# Minibinder substitutions against a tetratricopeptide repeat protein

A tyrosine near the end of a helix was the landmark of this site, on a tetratricopeptide repeat protein from Gammaproteobacteria. The structures were computed models, so every effect on binding is a prediction rather than a measurement.

Target sequence: VEIAHFYCVLALQAMGSDDLDRVMSLLKRADAADKQCARVSIMFGRIYMAQNDYAKAAESLQRVLSQDKELVSETLPMLQECYTHLPE

Starting binder, 65 residues: MSAKLLRHLLNNPDTSLEAFQEIVRQAARSAGGVKPKSPEEYEAMSIDELREAGREYLREIEAQQ

Backbone model:
């Protein structure tokens, strides 16, 4: 949990530097440290949306729905955006 | 909440009970002519009841679109 949080903080800092490769590497480390960390899943979702990969974004964001109920209300608008871009 | 999103979420087997509560609550807000239940009312519902309510809201949203 604290290890995953540490990598998430570093990933946020890397986003400020626009170093996408570093952001993705740090998020992968965070996910390995805690597979149930919903904040990691949200960050993956935001990155995939920025890349217009709405399929992978939706996949990542859907994990939140099983990981942390308190983040569902934040996640549903993001999922809505993804699905406007996906086929039925 | 769009019909496409709600349909997909209702078909997702990994969604937790508590996530279904929020999903159905938000779906009710999108379904015209339906008053959302209180959070306490949704918390009392079983997963099967939530799924049924979600399908009802989906039908209402589809009628709008």
């Amino acid at each position: 949990v604290e290890i995953a949080h540490f990598y998430c903080v570093l990933a946020l800092q890397a986003m400020g530097s626009d170093d996408l490769d570093r952001v993705m590497s740090l998020l992968k480390r965070a996910d390995a440290a805690d597979k149930q960390c919903a904040r990691v899943s949200i960050m993956f979702g935001r990155i995939y949306m920025a890349q217009n990969d709405y399929a992978k974004a939706a996949e990542s964001l859907q994990r939140v729905l099983s990981q942390d109920k308190e983040l569902v209300s934040e996640t549903l608008p993001m999922l809505q955006e993804c699905y406007t871009h996906l086929p039925e | 909440m769009s019909a496409k999103l709600l349909r997909h979420l209702l078909n997702n087997p990994d969604t937790s009970l508590e996530a279904f509560q929020e999903i159905v609550r938000q779906a009710a807000r999108s379904a015209g002519g339906v008053k959302p239940k209180s959070p306490e009312e949704y918390e009392a519902m079983s997963i099967d009841e939530l799924r049924e309510a979600g399908r009802e809201y989906l039908r209402e949203i589809e009628a709008q679109q």

At the start, the binder's first helix set K4, L5 and H8 against that tyrosine, target Y83, while R7 paired with target E88. A loop and the second helix ran along target L65, K69, V72 and L76. Each mutant was made from, and compared with, the best design so far, called the working design.

Mutant 1. T15->I gave a better predicted binder. This loop threonine had only grazed target L65, whereas isoleucine packed against it, probably because an entirely nonpolar side chain suited the leucine. Binder Q26 eased away from target L76. The mutant became the working design.

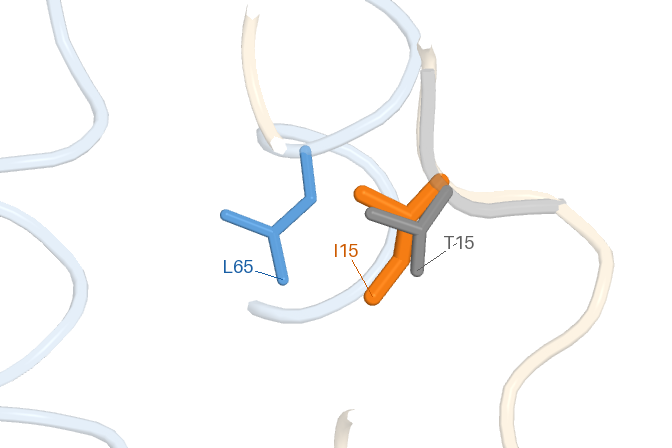
T15->I beside target L65, with the old side chain in gray, the new one in orange and target residues in blue. In every panel, a dashed line is a polar contact in that particular model; only those that persist from model to model count as bonds in the text.

Mutant 2. E18->D left the ranking about the same and was not kept. Both acids rested against target K69 from helix 2, suggesting that a shorter side chain was tolerated while the negative charge remained.

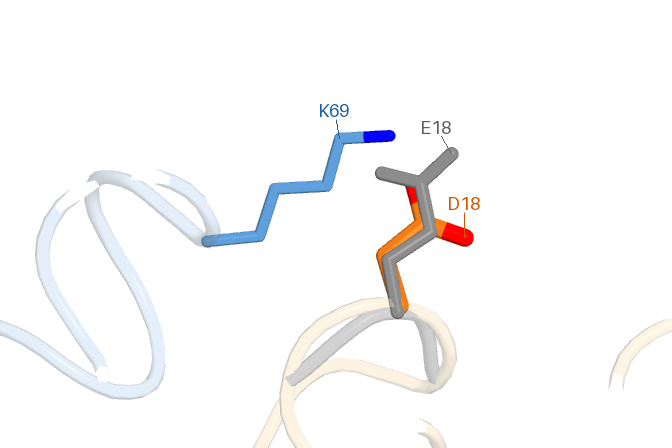
E18->D beside target K69.

Mutant 3. L5->I + H8->I + E22->Q ranked worse. In helix 1, I5 still met target L79 and Q80 but no longer Y83, while I8 stayed against that ring. In helix 2, Q22 traded a hydrogen bond to target S73 for one to the K69 backbone. Binder S2 also lost its backbone hydrogen bond to target Q80. Thinner coverage of the tyrosine may have mattered, but no substitution was isolated.

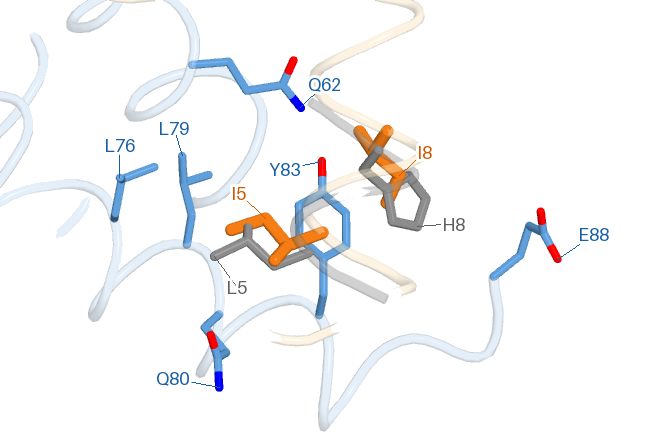
L5->I and H8->I near target L79, Q80 and Y83.

Mutant 4. E18->I was a poorer predicted binder. Glutamate had lain against target K69, and with isoleucine the complex could not be modeled reliably. A branched hydrocarbon was probably an unsuitable neighbor for the charged lysine.

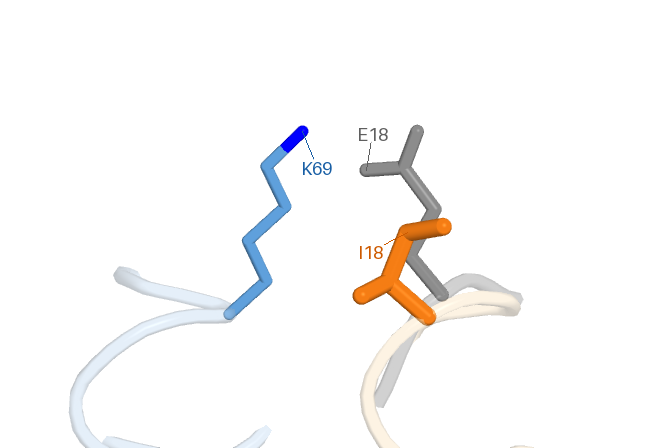
E18->I beside target K69.

Mutant 5. L5->M + S16->W + E18->D ranked far worse and yielded no dependable binding arrangement. L5 had touched target L79, Q80 and Y83, and loop residue S16 had hydrogen-bonded to the target L65 backbone. Since aspartate at 18 was tolerated alone, suspicion fell on the flexible methionine, the bulky tryptophan or both.

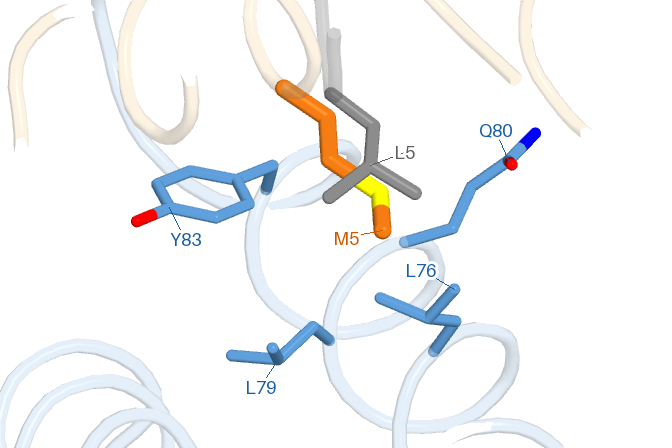
L5->M near target L76, L79, Q80 and Y83.

Mutant 6. F20->L + E22->Q + D48->E was predicted to bind far more tightly and became the working design. Q22 stayed against target V72 and again exchanged the S73 hydrogen bond for one to the K69 backbone, which an amide can donate and a carboxylate cannot. Binder L9 gained packing on target L76 and binder N12 a hydrogen bond to target Q62, although the S2 bond was lost.

Positions 20, in helix 2, and 48, in helix 4, had no lasting target contact before or after. With E22->Q also present in mutant 3, the gain could be credited only to the combination.

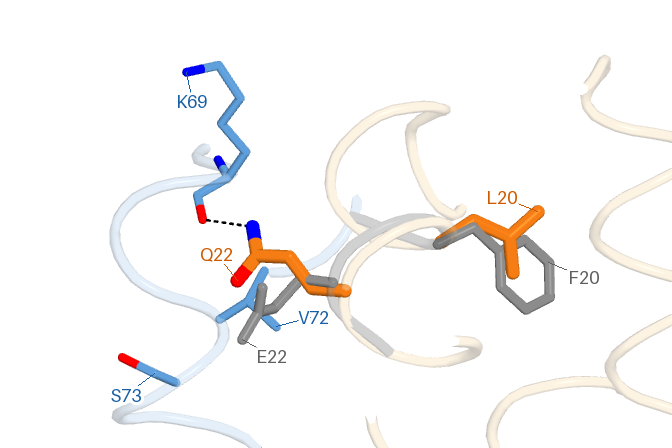
E22->Q and F20->L, with target K69, V72 and S73.

Mutant 7. N12->S + S16->N + Q22->T was far inferior by the score, and its placement on the target was uncertain. The original residues had hydrogen-bonded to target Q62, the L65 backbone and the K69 backbone, respectively. Shorter side chains at 12 and 22 may have fallen out of reach, but their effects could not be separated from the change at 16.

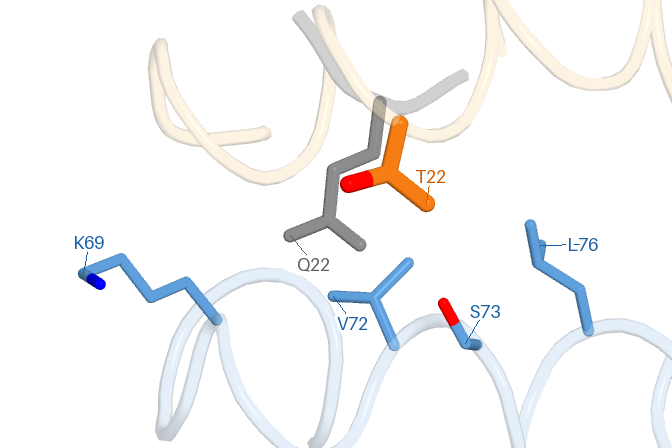
Q22->T near target K69, V72, S73 and L76.

Mutant 8. A19->Y was predicted to destabilize the complex greatly. The alanine's methyl group had sat against target L65 from helix 2. No trustworthy model emerged with tyrosine, whose ring probably needed more room than the two helices left.

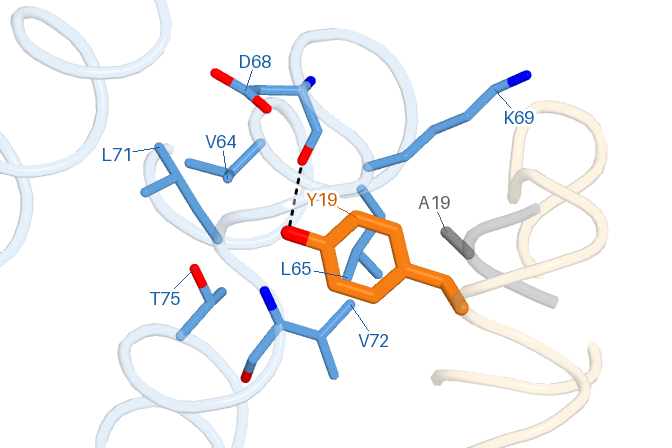
A19->Y among target L65, K69, V72 and their neighbors.

Mutant 9. R7->E made a much poorer predicted binder. The helix 1 salt bridge to target E88 disappeared, and glutamate found no other steady partner. Binder L9 also left target L76. Replacing an attraction with two like charges was the likely cause.

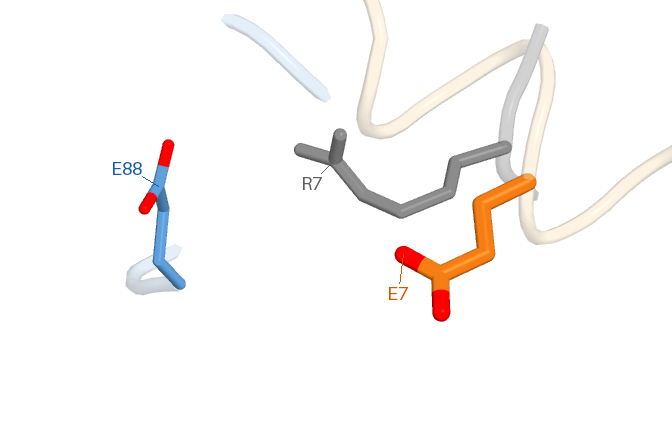
R7->E beside target E88.

Mutant 10. I61->M was superior by the score and was carried forward as the working design. Neither side chain made a steady target contact from helix 4, though binder S2 regained its backbone bond to target Q80. Any benefit was presumably indirect, and local contacts did not explain it.

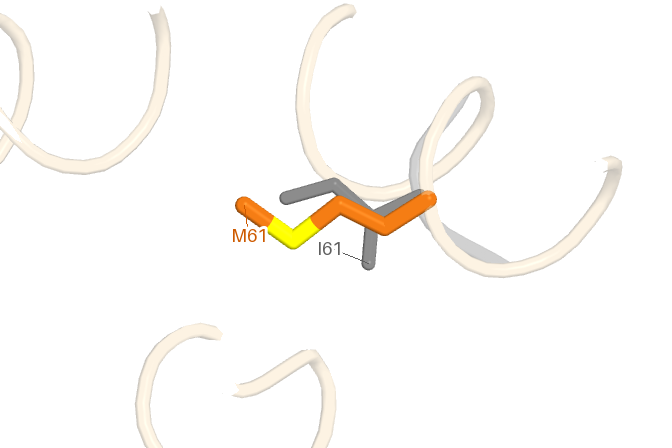
I61->M, with no target residue near enough to draw.

Mutant 11. E18->R was predicted to bind more weakly. Arginine still touched target K69 but brought a positive charge beside it, and the bond from binder S2 to target Q80 was lost. Together with the aspartate and isoleucine results, this suggested a preference for an acid here.

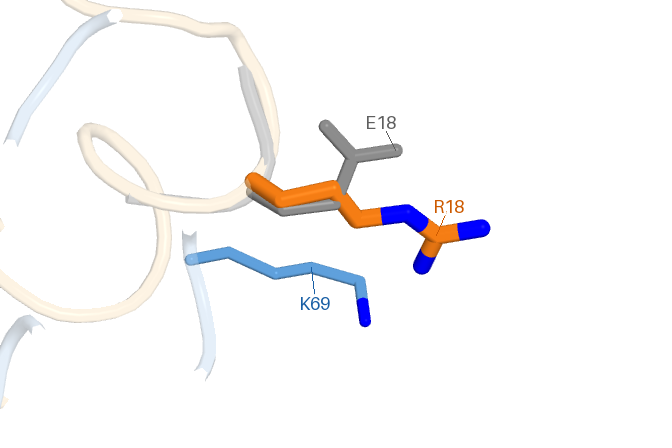
E18->R beside target K69.

Mutant 12. S16->E made little difference to the ranking and was not adopted. The backbone-to-backbone bond with target L65 survived, but the serine hydroxyl's bond was gone, as was binder A19's contact with L65. Binder E18 gained a salt bridge to target K69, perhaps offsetting those losses.

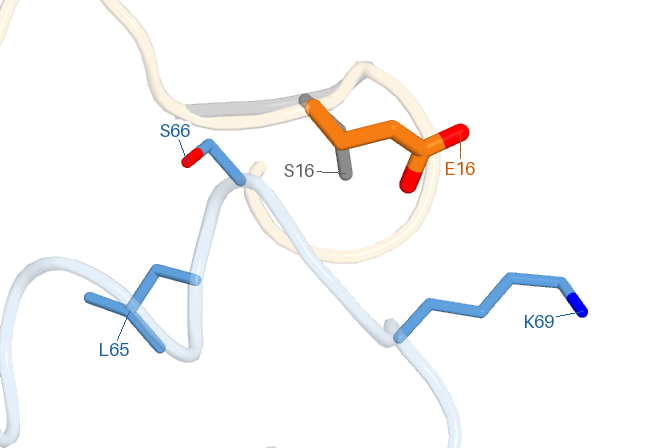
S16->E near target L65, S66 and K69.

Mutant 13. Q26->R ranked about level with the working design, which stayed unchanged. Glutamine had merely brushed target L76 from helix 2, while the longer arginine lay against both S73 and L76. The added contact brought no clear predicted benefit.

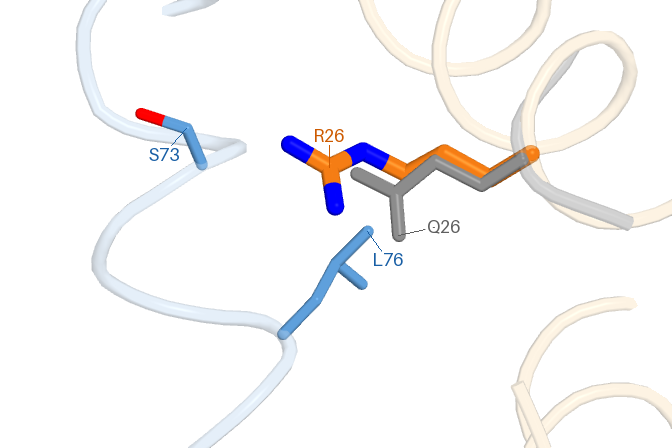
Q26->R near target S73 and L76.

Mutant 14. L5->Y was predicted to bind far more weakly. Tyrosine kept the leucine's three target partners and added a hydrogen bond to the L76 backbone. Binder H8 and N12 gained bonds to target Q62, and binder A19 reached target V72. However, binder S2, K4 and L9 lost their bond to target Q80, packing on Y83 and packing on L76, respectively. The larger ring seemed to shift helix 1 out of its favored position.

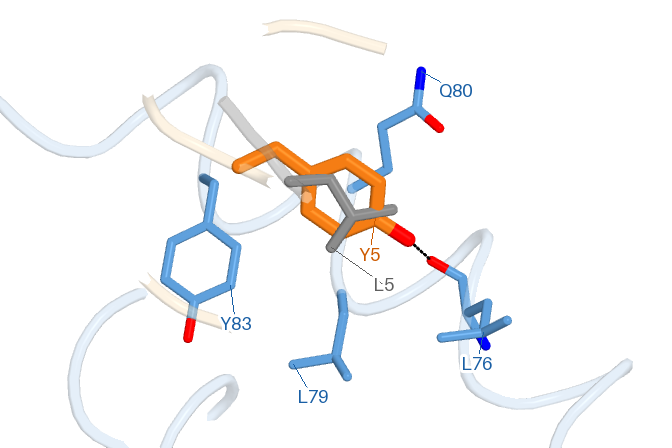
L5->Y near target L76, L79, Q80 and Y83.

Mutant 15. H8->F ranked far worse. Both rings packed against target Y83, so the contacts did not account for the drop. Histidine's smaller size or polarity may have mattered.

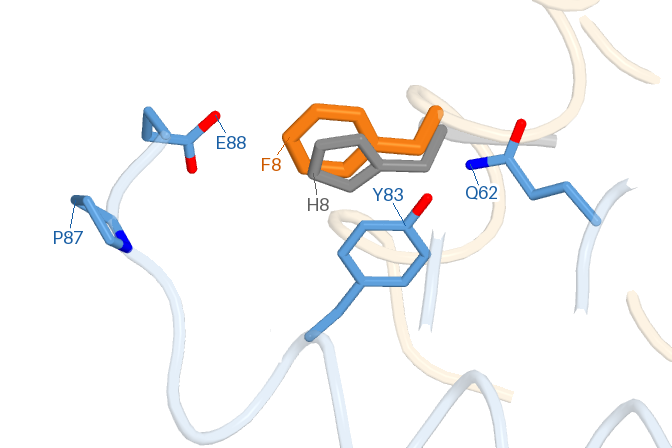
H8->F near target Q62, Y83, P87 and E88.

Mutant 16. L10->I was a far poorer predicted binder. Neither residue held a target contact, but neighboring L9 lost target L76, while binder S2 gained another hydrogen bond to target Q80. Isoleucine branches close to the backbone and may have disturbed helix 1 or its packing within the binder.

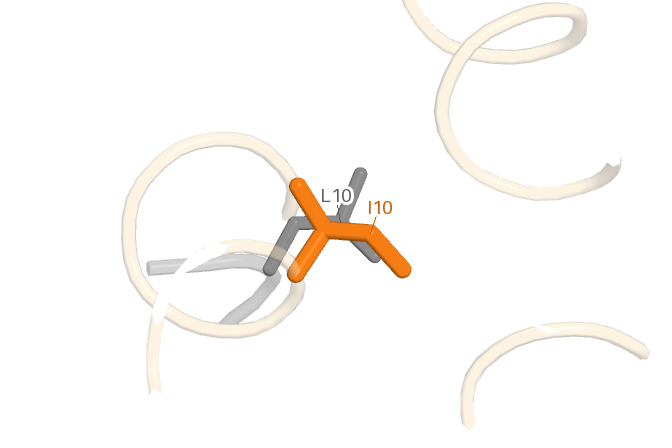
L10->I, with no target residue close enough to show.

Mutant 17. H8->F + S16->N + E18->Q was much inferior by the score and produced no convincing model of the complex. The replaced residues had engaged target Y83, L65 and K69, respectively. H8->F had been costly alone, so the effects of the two amides remained unknown.

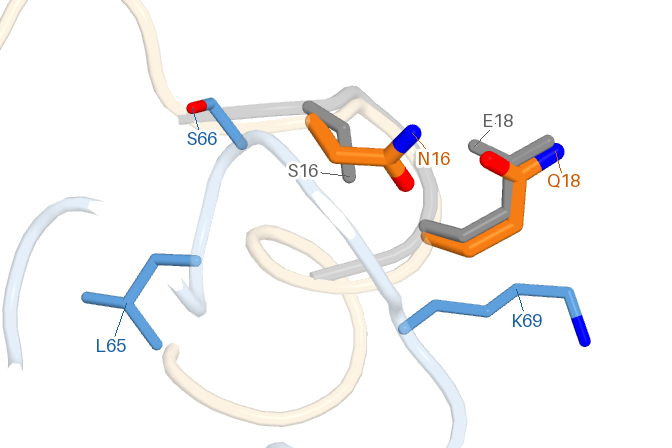
S16->N and E18->Q near target L65, S66 and K69.

Mutant 18. Q22->E + E52->A + A53->V ranked worse. Glutamate still met target V72 but lost the bond to the K69 backbone, consistent with a preference for a donor there. Positions 52 and 53 in helix 4 had no steady target contact, though an indirect cost could not be excluded.

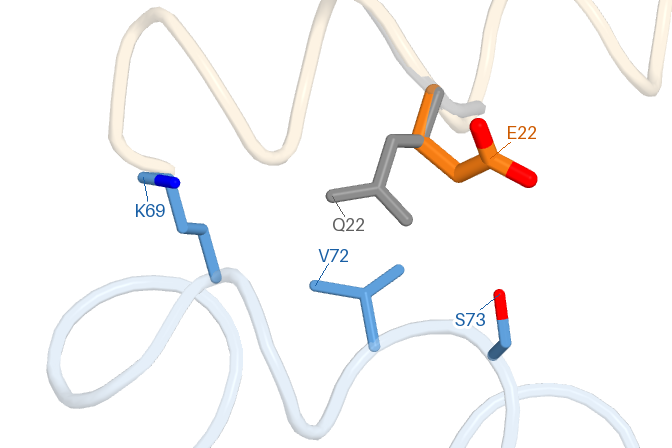
Q22->E near target K69, V72 and S73.

The overall best was mutant 10, carrying T15->I + F20->L + E22->Q + D48->E + I61->M. It ranked far better than the start, and its interface was predicted with confidence.

Final binder: MSAKLLRHLLNNPDISLEALQQIVRQAARSAGGVKPKSPEEYEAMSIEELREAGREYLREMEAQQ

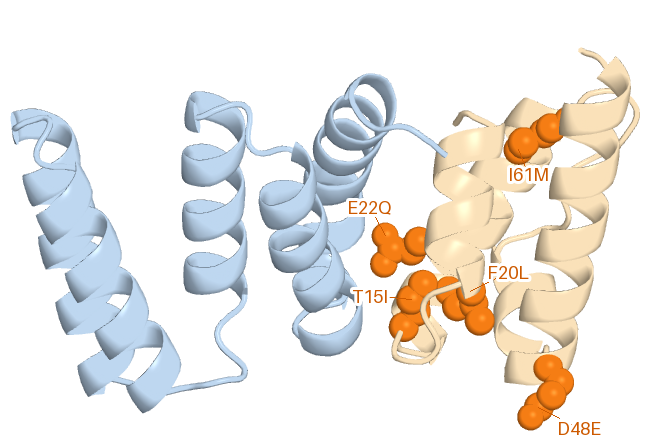
The final complex, with the target in pale blue, the binder in pale orange and side chains that differ from the start as orange spheres.

The predictions favored a binder that surrounded target Y83 with K4, a leucine at 5 and a histidine at 8, and covered the target's leucines with nonpolar residues: I15 and a small A19 at L65, and L9 and I23 at L76. They also favored complementary charges, with arginine at 7 for target E88 and an acid at 18 for target K69. The best model included hydrogen bonds from binder N12 to target Q62, and from S16 and Q22 to the target backbone, though the two amides were never tested singly and glutamate was tolerated at 16.

The predictions weighed against tyrosine at 5 or 19, phenylalanine at 8, charge reversal at 7 or 18, and isoleucine at 18 or even at the noncontacting position 10. Extra contacts alone did not ensure a better predicted binder.